# Substitutions in a minibinder against ribosomal protein uL29

A lone phenylalanine near the N-terminus is the only aromatic residue in the site studied here, a largely helical, arginine-rich surface of large ribosomal subunit protein uL29 from a Planctomycetota bacterium. All structures and binding outcomes were computed, and none came from experiment.

Target sequence: MTFDALRGQPEKELQAKQNQLAQENFKAQFTTEAMTPQRGTEIRNRRRELARIRTVLEGRKALERAKAEEQTIEGKLKLLGKPHEGDQAQKRSRTKLKNRLSQVKRTIRELDALSKGK

Starting binder, 63 residues: DYIRRLKDILDELSEGPDDPDDLRDIIELLSIIFRNSVDDDDDDDDDEVYRAFKRLFIYVYHN

The two are predicted to dock like this:
Amino acid sequence: MTFDALRGQPEKELQAKQNQLAQENFKAQFTTEAMTPQRGTEIRNRRRELARIRTVLEGRKALERAKAEEQTIEGKLKLLGKPHEGDQAQKRSRTKLKNRLSQVKRTIRELDALSKGK
Amino acid sequence: DYIRRLKDILDELSEGPDDPDDLRDIIELLSIIFRNSVDDDDDDDDDEVYRAFKRLFIYVYHN
């Protein structure tokens, strides 16, 4: 199954496929059958599909983490409010949070774009 | 922790020819995850992940 097709599937189906493919490769490891080129190709193909599934799941985890971080930073900025006159430490902290927020928003846009198939 | 998971995925992808169109999308997604996870003060394992990305990137864009 291609990466593009996998991106469209629910997490539950991806986890089920991951478990199935991992189980099939585990069983192939302990078989007494002679290794053939076709059997080797099947094992490699299952490992590549597992890597594709892991990639999709990691991308979804990364998107969730980025959204949670966005909310955390926005909350911290609200608590800081406007800087008190002469408070350079608060001013630097606020700037650092704004820079991180901009980066996090970019990451969310990029991950959302990659989660959408054609 | 997820740096190690990224390295594992990249190692599996490096195991031989795969569809370049699939690999391009996979590499792009993984690079975004890696860039967002790396701090400038952080660890030596980043070099191994960076080299793995470079090998796959060259493969995709030179085929």
């Amino acid at each position: 199954m291609t990466f593009d097709a996998l991106r469209g599937q629910p997490e539950k189906e991806l986890q089920a496929k991951q478990n199935q493919l991992a189980q099939e490769n585990f069983k192939a490891q302990f078989t007494t059958e002679a290794m053939t080129p076709q059997r080797g190709t099947e094992i490699r193909n299952r490992r590549r599909e597992l890597a594709r599934i892991r990639t999709v799941l990691e991308g979804r985890k990364a998107l969730e983490r980025a959204k949670a971080e966005e909310q955390t930073i926005e909350g911290k900025l609200k608590l800081l409010g406007k800087p008190h006159e002469g408070d350079q430490a608060q001013k630097r902290s606020r700037t650092k949070l704004k820079n991180r927020l901009s980066q996090v928003k970019r990451t969310i846009r990029e991950l959302d774009a990659l989660s959408k198939g054609k | 922790d997820y740096i190690r998971r990224l390295k594992d995925i990249l190692d599996e992808l490096s195991e031989g020819p795969d569809d370049p169109d699939d690999l391009r999308d996979i590499i792009e997604l993984l690079s975004i995850i890696f860039r967002n996870s790396v701090d400038d003060d952080d660890d030596d394992d980043d070099d191994e992940v960076y080299r793995a990305f470079k090998r796959l990137f060259i493969y995709v864009y030179h085929n």

The binder initially met the target through two helices and their connecting loop. Each trial altered the template, meaning the best design up to that point.

## Trial 1: Y2P

Y2P was predicted to improve affinity over the starting design. In the first helix, tyrosine had rested against target R65, which proline only grazed. The contacts did not explain the gain, though proline is often well accommodated at the start of a helix. Y2P entered the template.

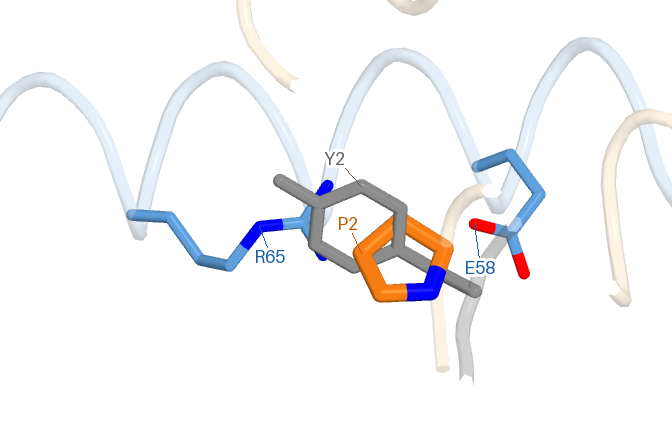
Y2P near target E58 and R65, with the old side chain gray, the new one orange and target residues blue. The close-ups each come from a single predicted structure, whose polar contacts are dashed; the discussion ignores those that don't recur across predictions.

## Trial 2: N36Y

Against the template, N36Y likely won on binding. Asparagine, in the second helix, had reached only target T107. Tyrosine kept that contact, lay against R65, A66 and E69, and hydrogen-bonded to E69 and the backbone of R65 and A66. A long ring with a polar tip apparently suited this mixed surface, and it was carried forward.

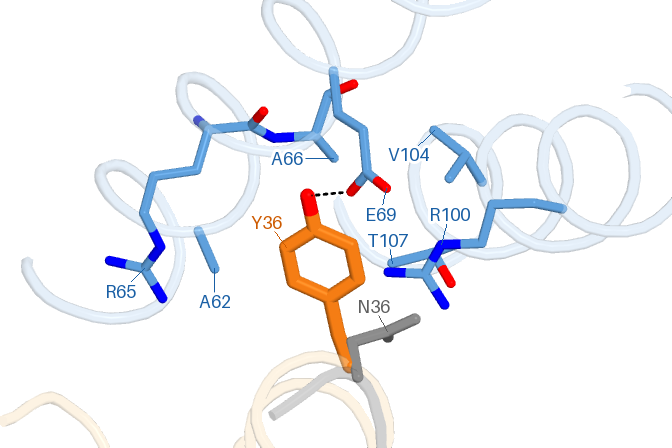
N36Y among target R65, A66, E69 and T107.

## Trial 3: I9D + D22L

Predicted binding after I9D + D22L was far weaker, and the complex could not be modelled with confidence. Binder I9 had leaned on target R54, while D22, in the second helix, had formed a salt bridge with R52 and a hydrogen bond to the F3 backbone. Aspartate removed a hydrophobic side chain and leucine a polar anchor, and either could have been responsible.

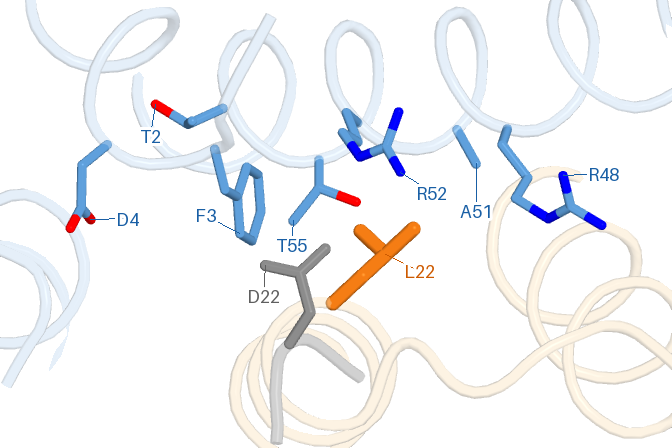
D22L near target F3 and R52.

## Trial 4: L30Q

L30Q amounted to a large downgrade in modelled binding. Glutamine preserved leucine's contact with target T55 and added a hydrogen bond to it, but binder I26 lost touch with R52 and T55, and D22 lost its salt bridge to R52. A polar amide probably disturbed the surrounding hydrophobic packing by more than the new bond could repay.

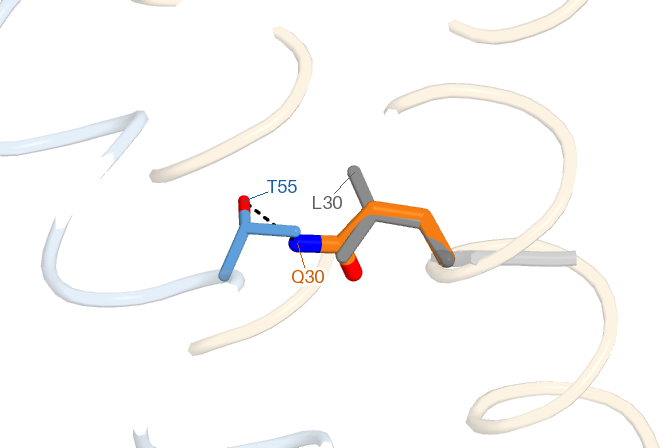
L30Q beside target T55.

## Trial 5: Y36W

With Y36W, the target was predicted to find the binder a looser partner. Tryptophan still touched target A66, E69 and T107 and reached R100 and V104, but gave up the R65 contact and tyrosine's hydrogen bonds. This suggested that the hydroxyl and the fit of the ring mattered more than bulk.

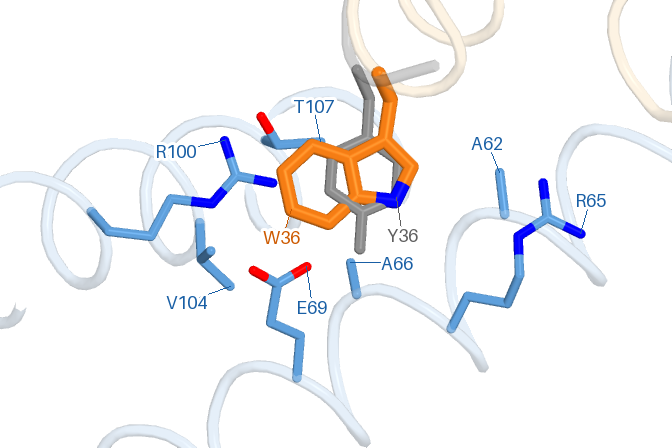
Y36W among target R65, A66, E69, R100, V104 and T107.

## Trial 6: E12Q

E12Q left computed target engagement comparable to the template's. Glutamate, in the first helix, had lain against target R47, whereas glutamine touched A51 and hydrogen-bonded to R54. One set of contacts seemingly compensated for the other, and the template was retained.

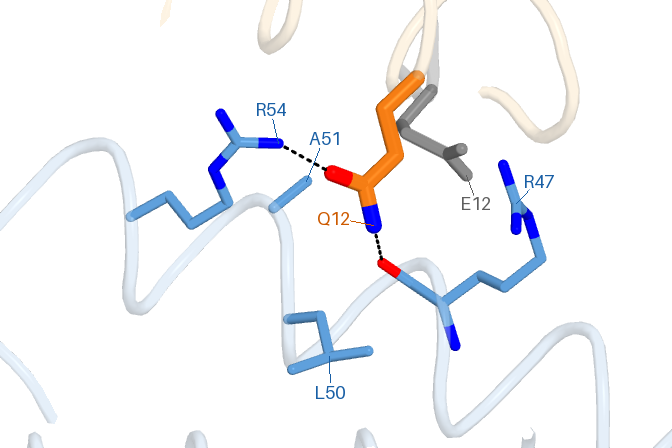
E12Q near target R47, A51 and R54.

## Trial 7: E12P + I26M

Predicted affinity with E12P + I26M did not depart appreciably from the template's. Proline only brushed target R47, and binder G16 lost its backbone hydrogen bond to R48. Methionine, in the second helix, met the same target residues as isoleucine: F3, R52 and T55. Both substitutions may have been neutral, or their effects may have cancelled. Neither was kept from this trial.

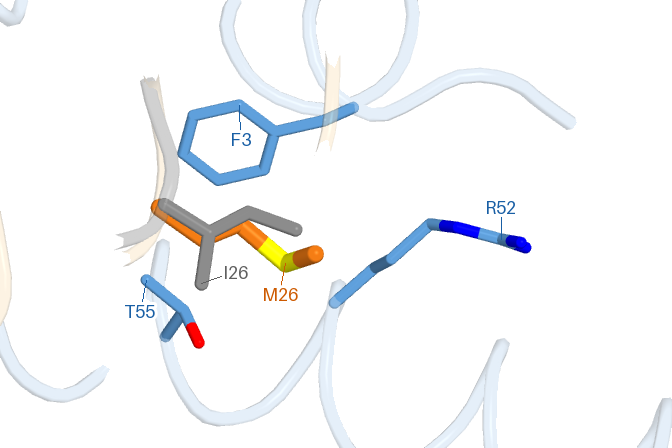
I26M against target F3, R52 and T55.

## Trial 8: P2Y + E28R

P2Y + E28R likely lost to the template on binding. The restored tyrosine contacted and hydrogen-bonded to target R65, and arginine, in the second helix, touched L114 as glutamate had. Binder G16 lost its bond to R48, and I26 its contact with R52. Reversing the first trial could account for the decline, although added positive charge near a basic target may have contributed.

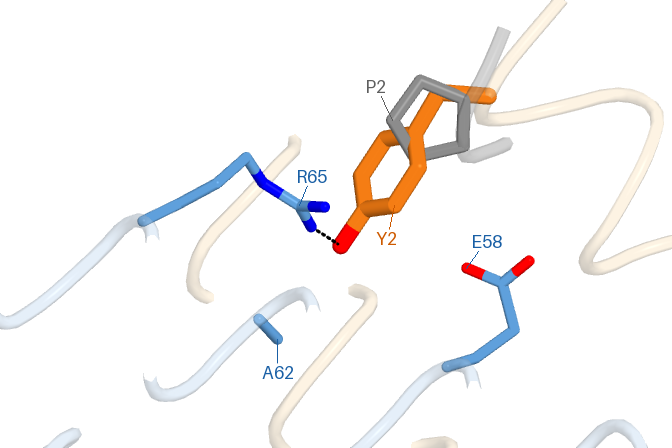
P2Y near target E58, A62 and R65.

## Trial 9: E28I + L30I

Modelled binding after E28I + L30I was weaker. Isoleucine at 28 hardly reached target L114, and binder I32 lost its own contact there, while isoleucine at 30 still met T55. Side chains branched close to the backbone may have fitted the helix less well, but the two effects could not be separated.

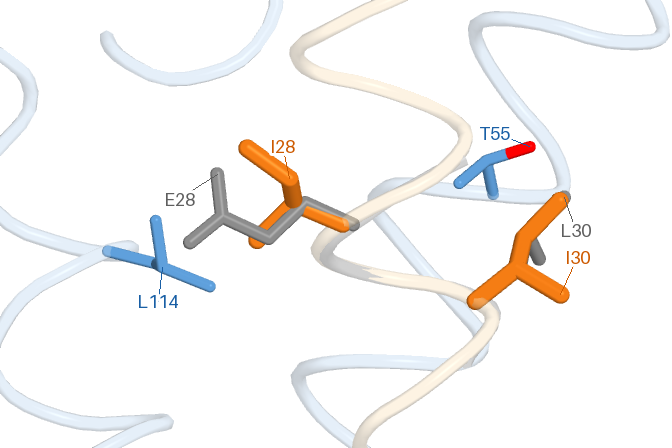
E28I and L30I with target L114 and T55.

## Trial 10: D22E + I26M

D22E + I26M was a predicted upgrade to binding. Glutamate retained aspartate's contacts with target F3 and its salt bridge to R52, and now also lay against that arginine. Methionine kept isoleucine's partners, F3, R52 and T55. Elsewhere, binder E12 gained a salt bridge to R47 and S37 a hydrogen bond to R65, while D25 lost its bridge to R7 and L13 drew back from A51.

The longer, more flexible side chains may have fitted better around target F3 and R52. I26M had tied when paired with E12P, but neither substitution was tested alone, so the credit belonged to the pair. Both joined the template.

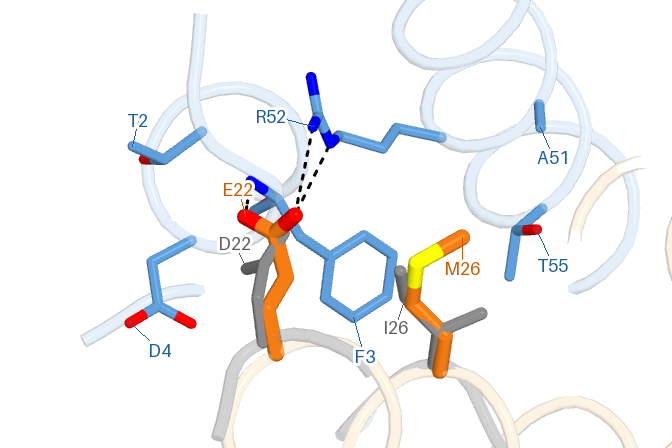
D22E and I26M around target F3, R52 and T55.

## Trial 11: S14A + D25A

The target was expected to bind the S14A + D25A variant about as tightly as the template. Binder position 14 made no lasting target contact before or after. Alanine at 25 still touched target F3 and removed a negative charge near D4, but E22 lay less closely against R52. With no net gain, the pair was set aside.

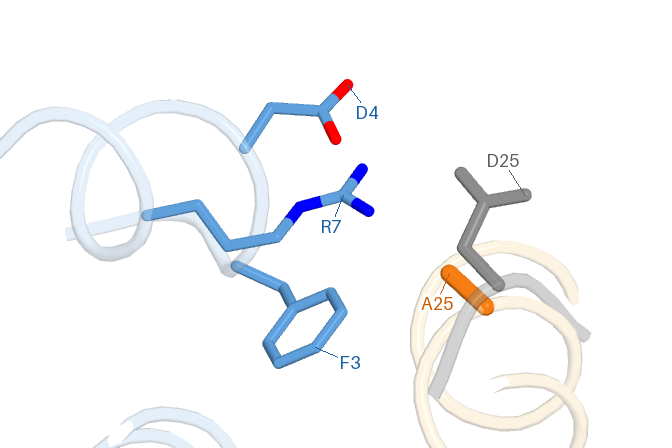
D25A near target F3, D4 and R7.

## Trial 12: M26I + E28R

M26I + E28R reduced predicted engagement. Isoleucine kept target F3 and T55 but lost methionine's contact with R52, and arginine scarcely met L114. Binder E12 also switched its salt bridge from R47 to R54. Poorer packing at either substituted position was plausible, as was the charge reversal.

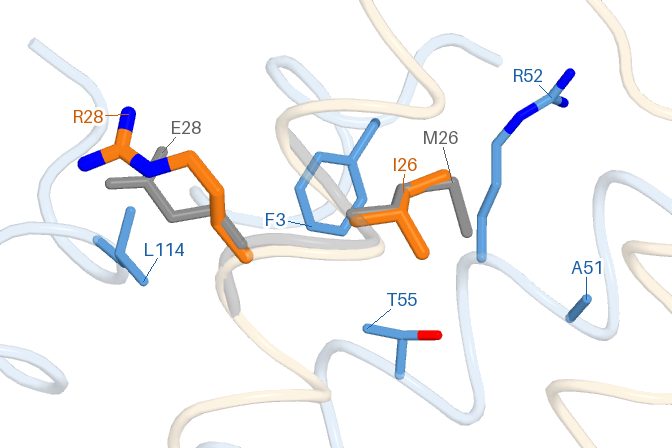
M26I and E28R with target F3, R52, T55 and L114.

## Trial 13: L13I + E22P

Computed affinity with L13I + E22P stayed level with the template's. Isoleucine, in the first helix, skimmed target A51 as leucine had, and also T55. Proline surrendered the salt bridge to R52 and the hydrogen bond to F3, so these were apparently dispensable in this variant. New contacts from binder I9 to E58 and M26 to A51 may have compensated. The template stood.

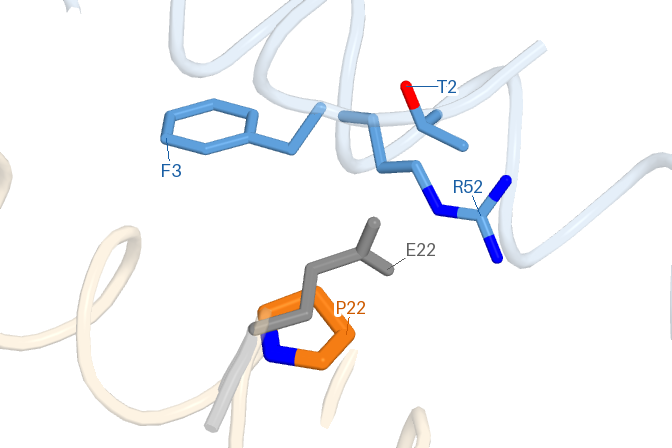
E22P near target T2, F3 and R52.

## Trial 14: I33H

Against the template, I33H likely lost on binding. Isoleucine, in the second helix, had covered target E58, G59 and A62. Histidine hydrogen-bonded to E58 and still touched A62, but left G59. Glycine and alanine offer a shallow patch that a flat, polar ring probably filled less well.

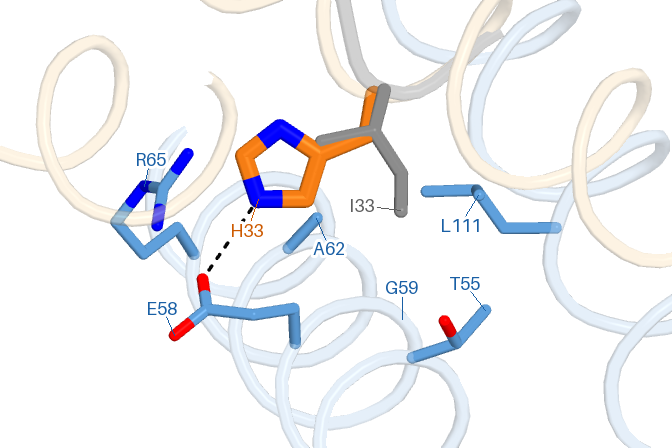
I33H against target E58, G59 and A62.

## Trial 15: P2G + E28R

Binding after P2G + E28R was predicted to be weaker. Proline had rested against target R65 in this template, whereas glycine made no stable contact, and binder S37 lost its hydrogen bond to R65. Arginine only grazed L114. E28R had now appeared in three losing pairs, which made it suspect without isolating it.

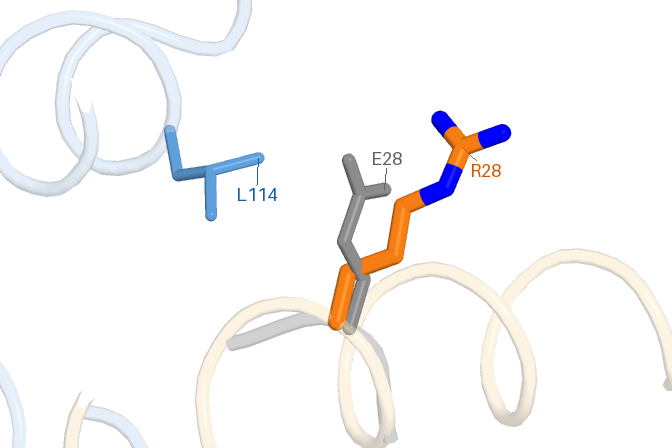
E28R beside target L114.

## Trial 16: I33S

I33S was a large downgrade in predicted binding. Serine made only faint contact with target E58, G59 and A62, which isoleucine had covered, and with L111. Binder P2 also lost contact with R65, and Y36 no longer lay against E69. Together with the histidine result, this implied that position 33 needed nonpolar bulk.

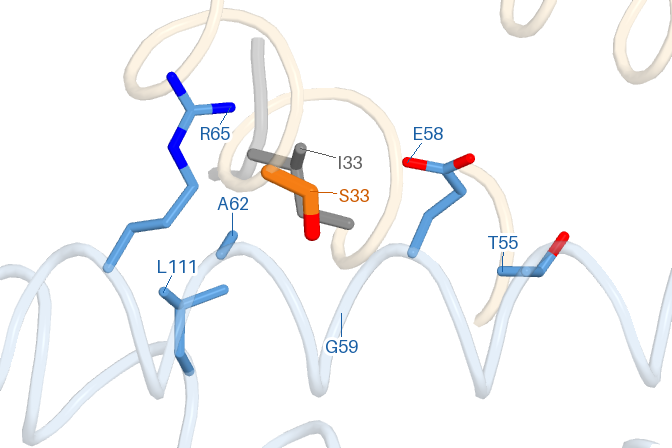
I33S near target E58, G59, A62 and L111.

## The final design

The best design was that of trial 10, carrying Y2P + D22E + I26M + N36Y. It was predicted to bind far better than the starting design, with a confidently modelled interface.

Final sequence: DPIRRLKDILDELSEGPDDPDELRDMIELLSIIFRYSVDDDDDDDDDEVYRAFKRLFIYVYHN

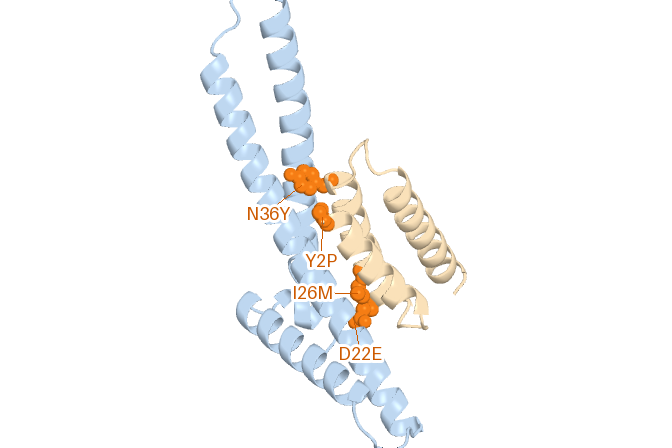
The final complex, with the target pale blue, the binder pale orange and side chains that differ from the start as orange spheres.

## What the target wants from a binder

The predictions favored a hydrophobic face on the binder's second helix, with leucine at 30 against target T55 and isoleucine at 33 over G59 and A62. Binder L29 and I32 extended this face toward L114 but were never varied. Tyrosine was preferred at 36, where it could both pack and hydrogen-bond around target R65, A66 and E69. Proline was favored over tyrosine at 2, and glutamate at 22 with methionine at 26 suited target F3 and R52 as a pair. Binder positions 12, 13, 14 and 25 appeared more tolerant, although mostly in paired substitutions.

The predictions most clearly disfavored polar residues at 30 and 33, even those that gained a hydrogen bond, along with tryptophan in place of Y36 and the I9D + D22L combination. More tentatively, they favored keeping glutamate at 28, beside target L114, since every variant that replaced it fared worse.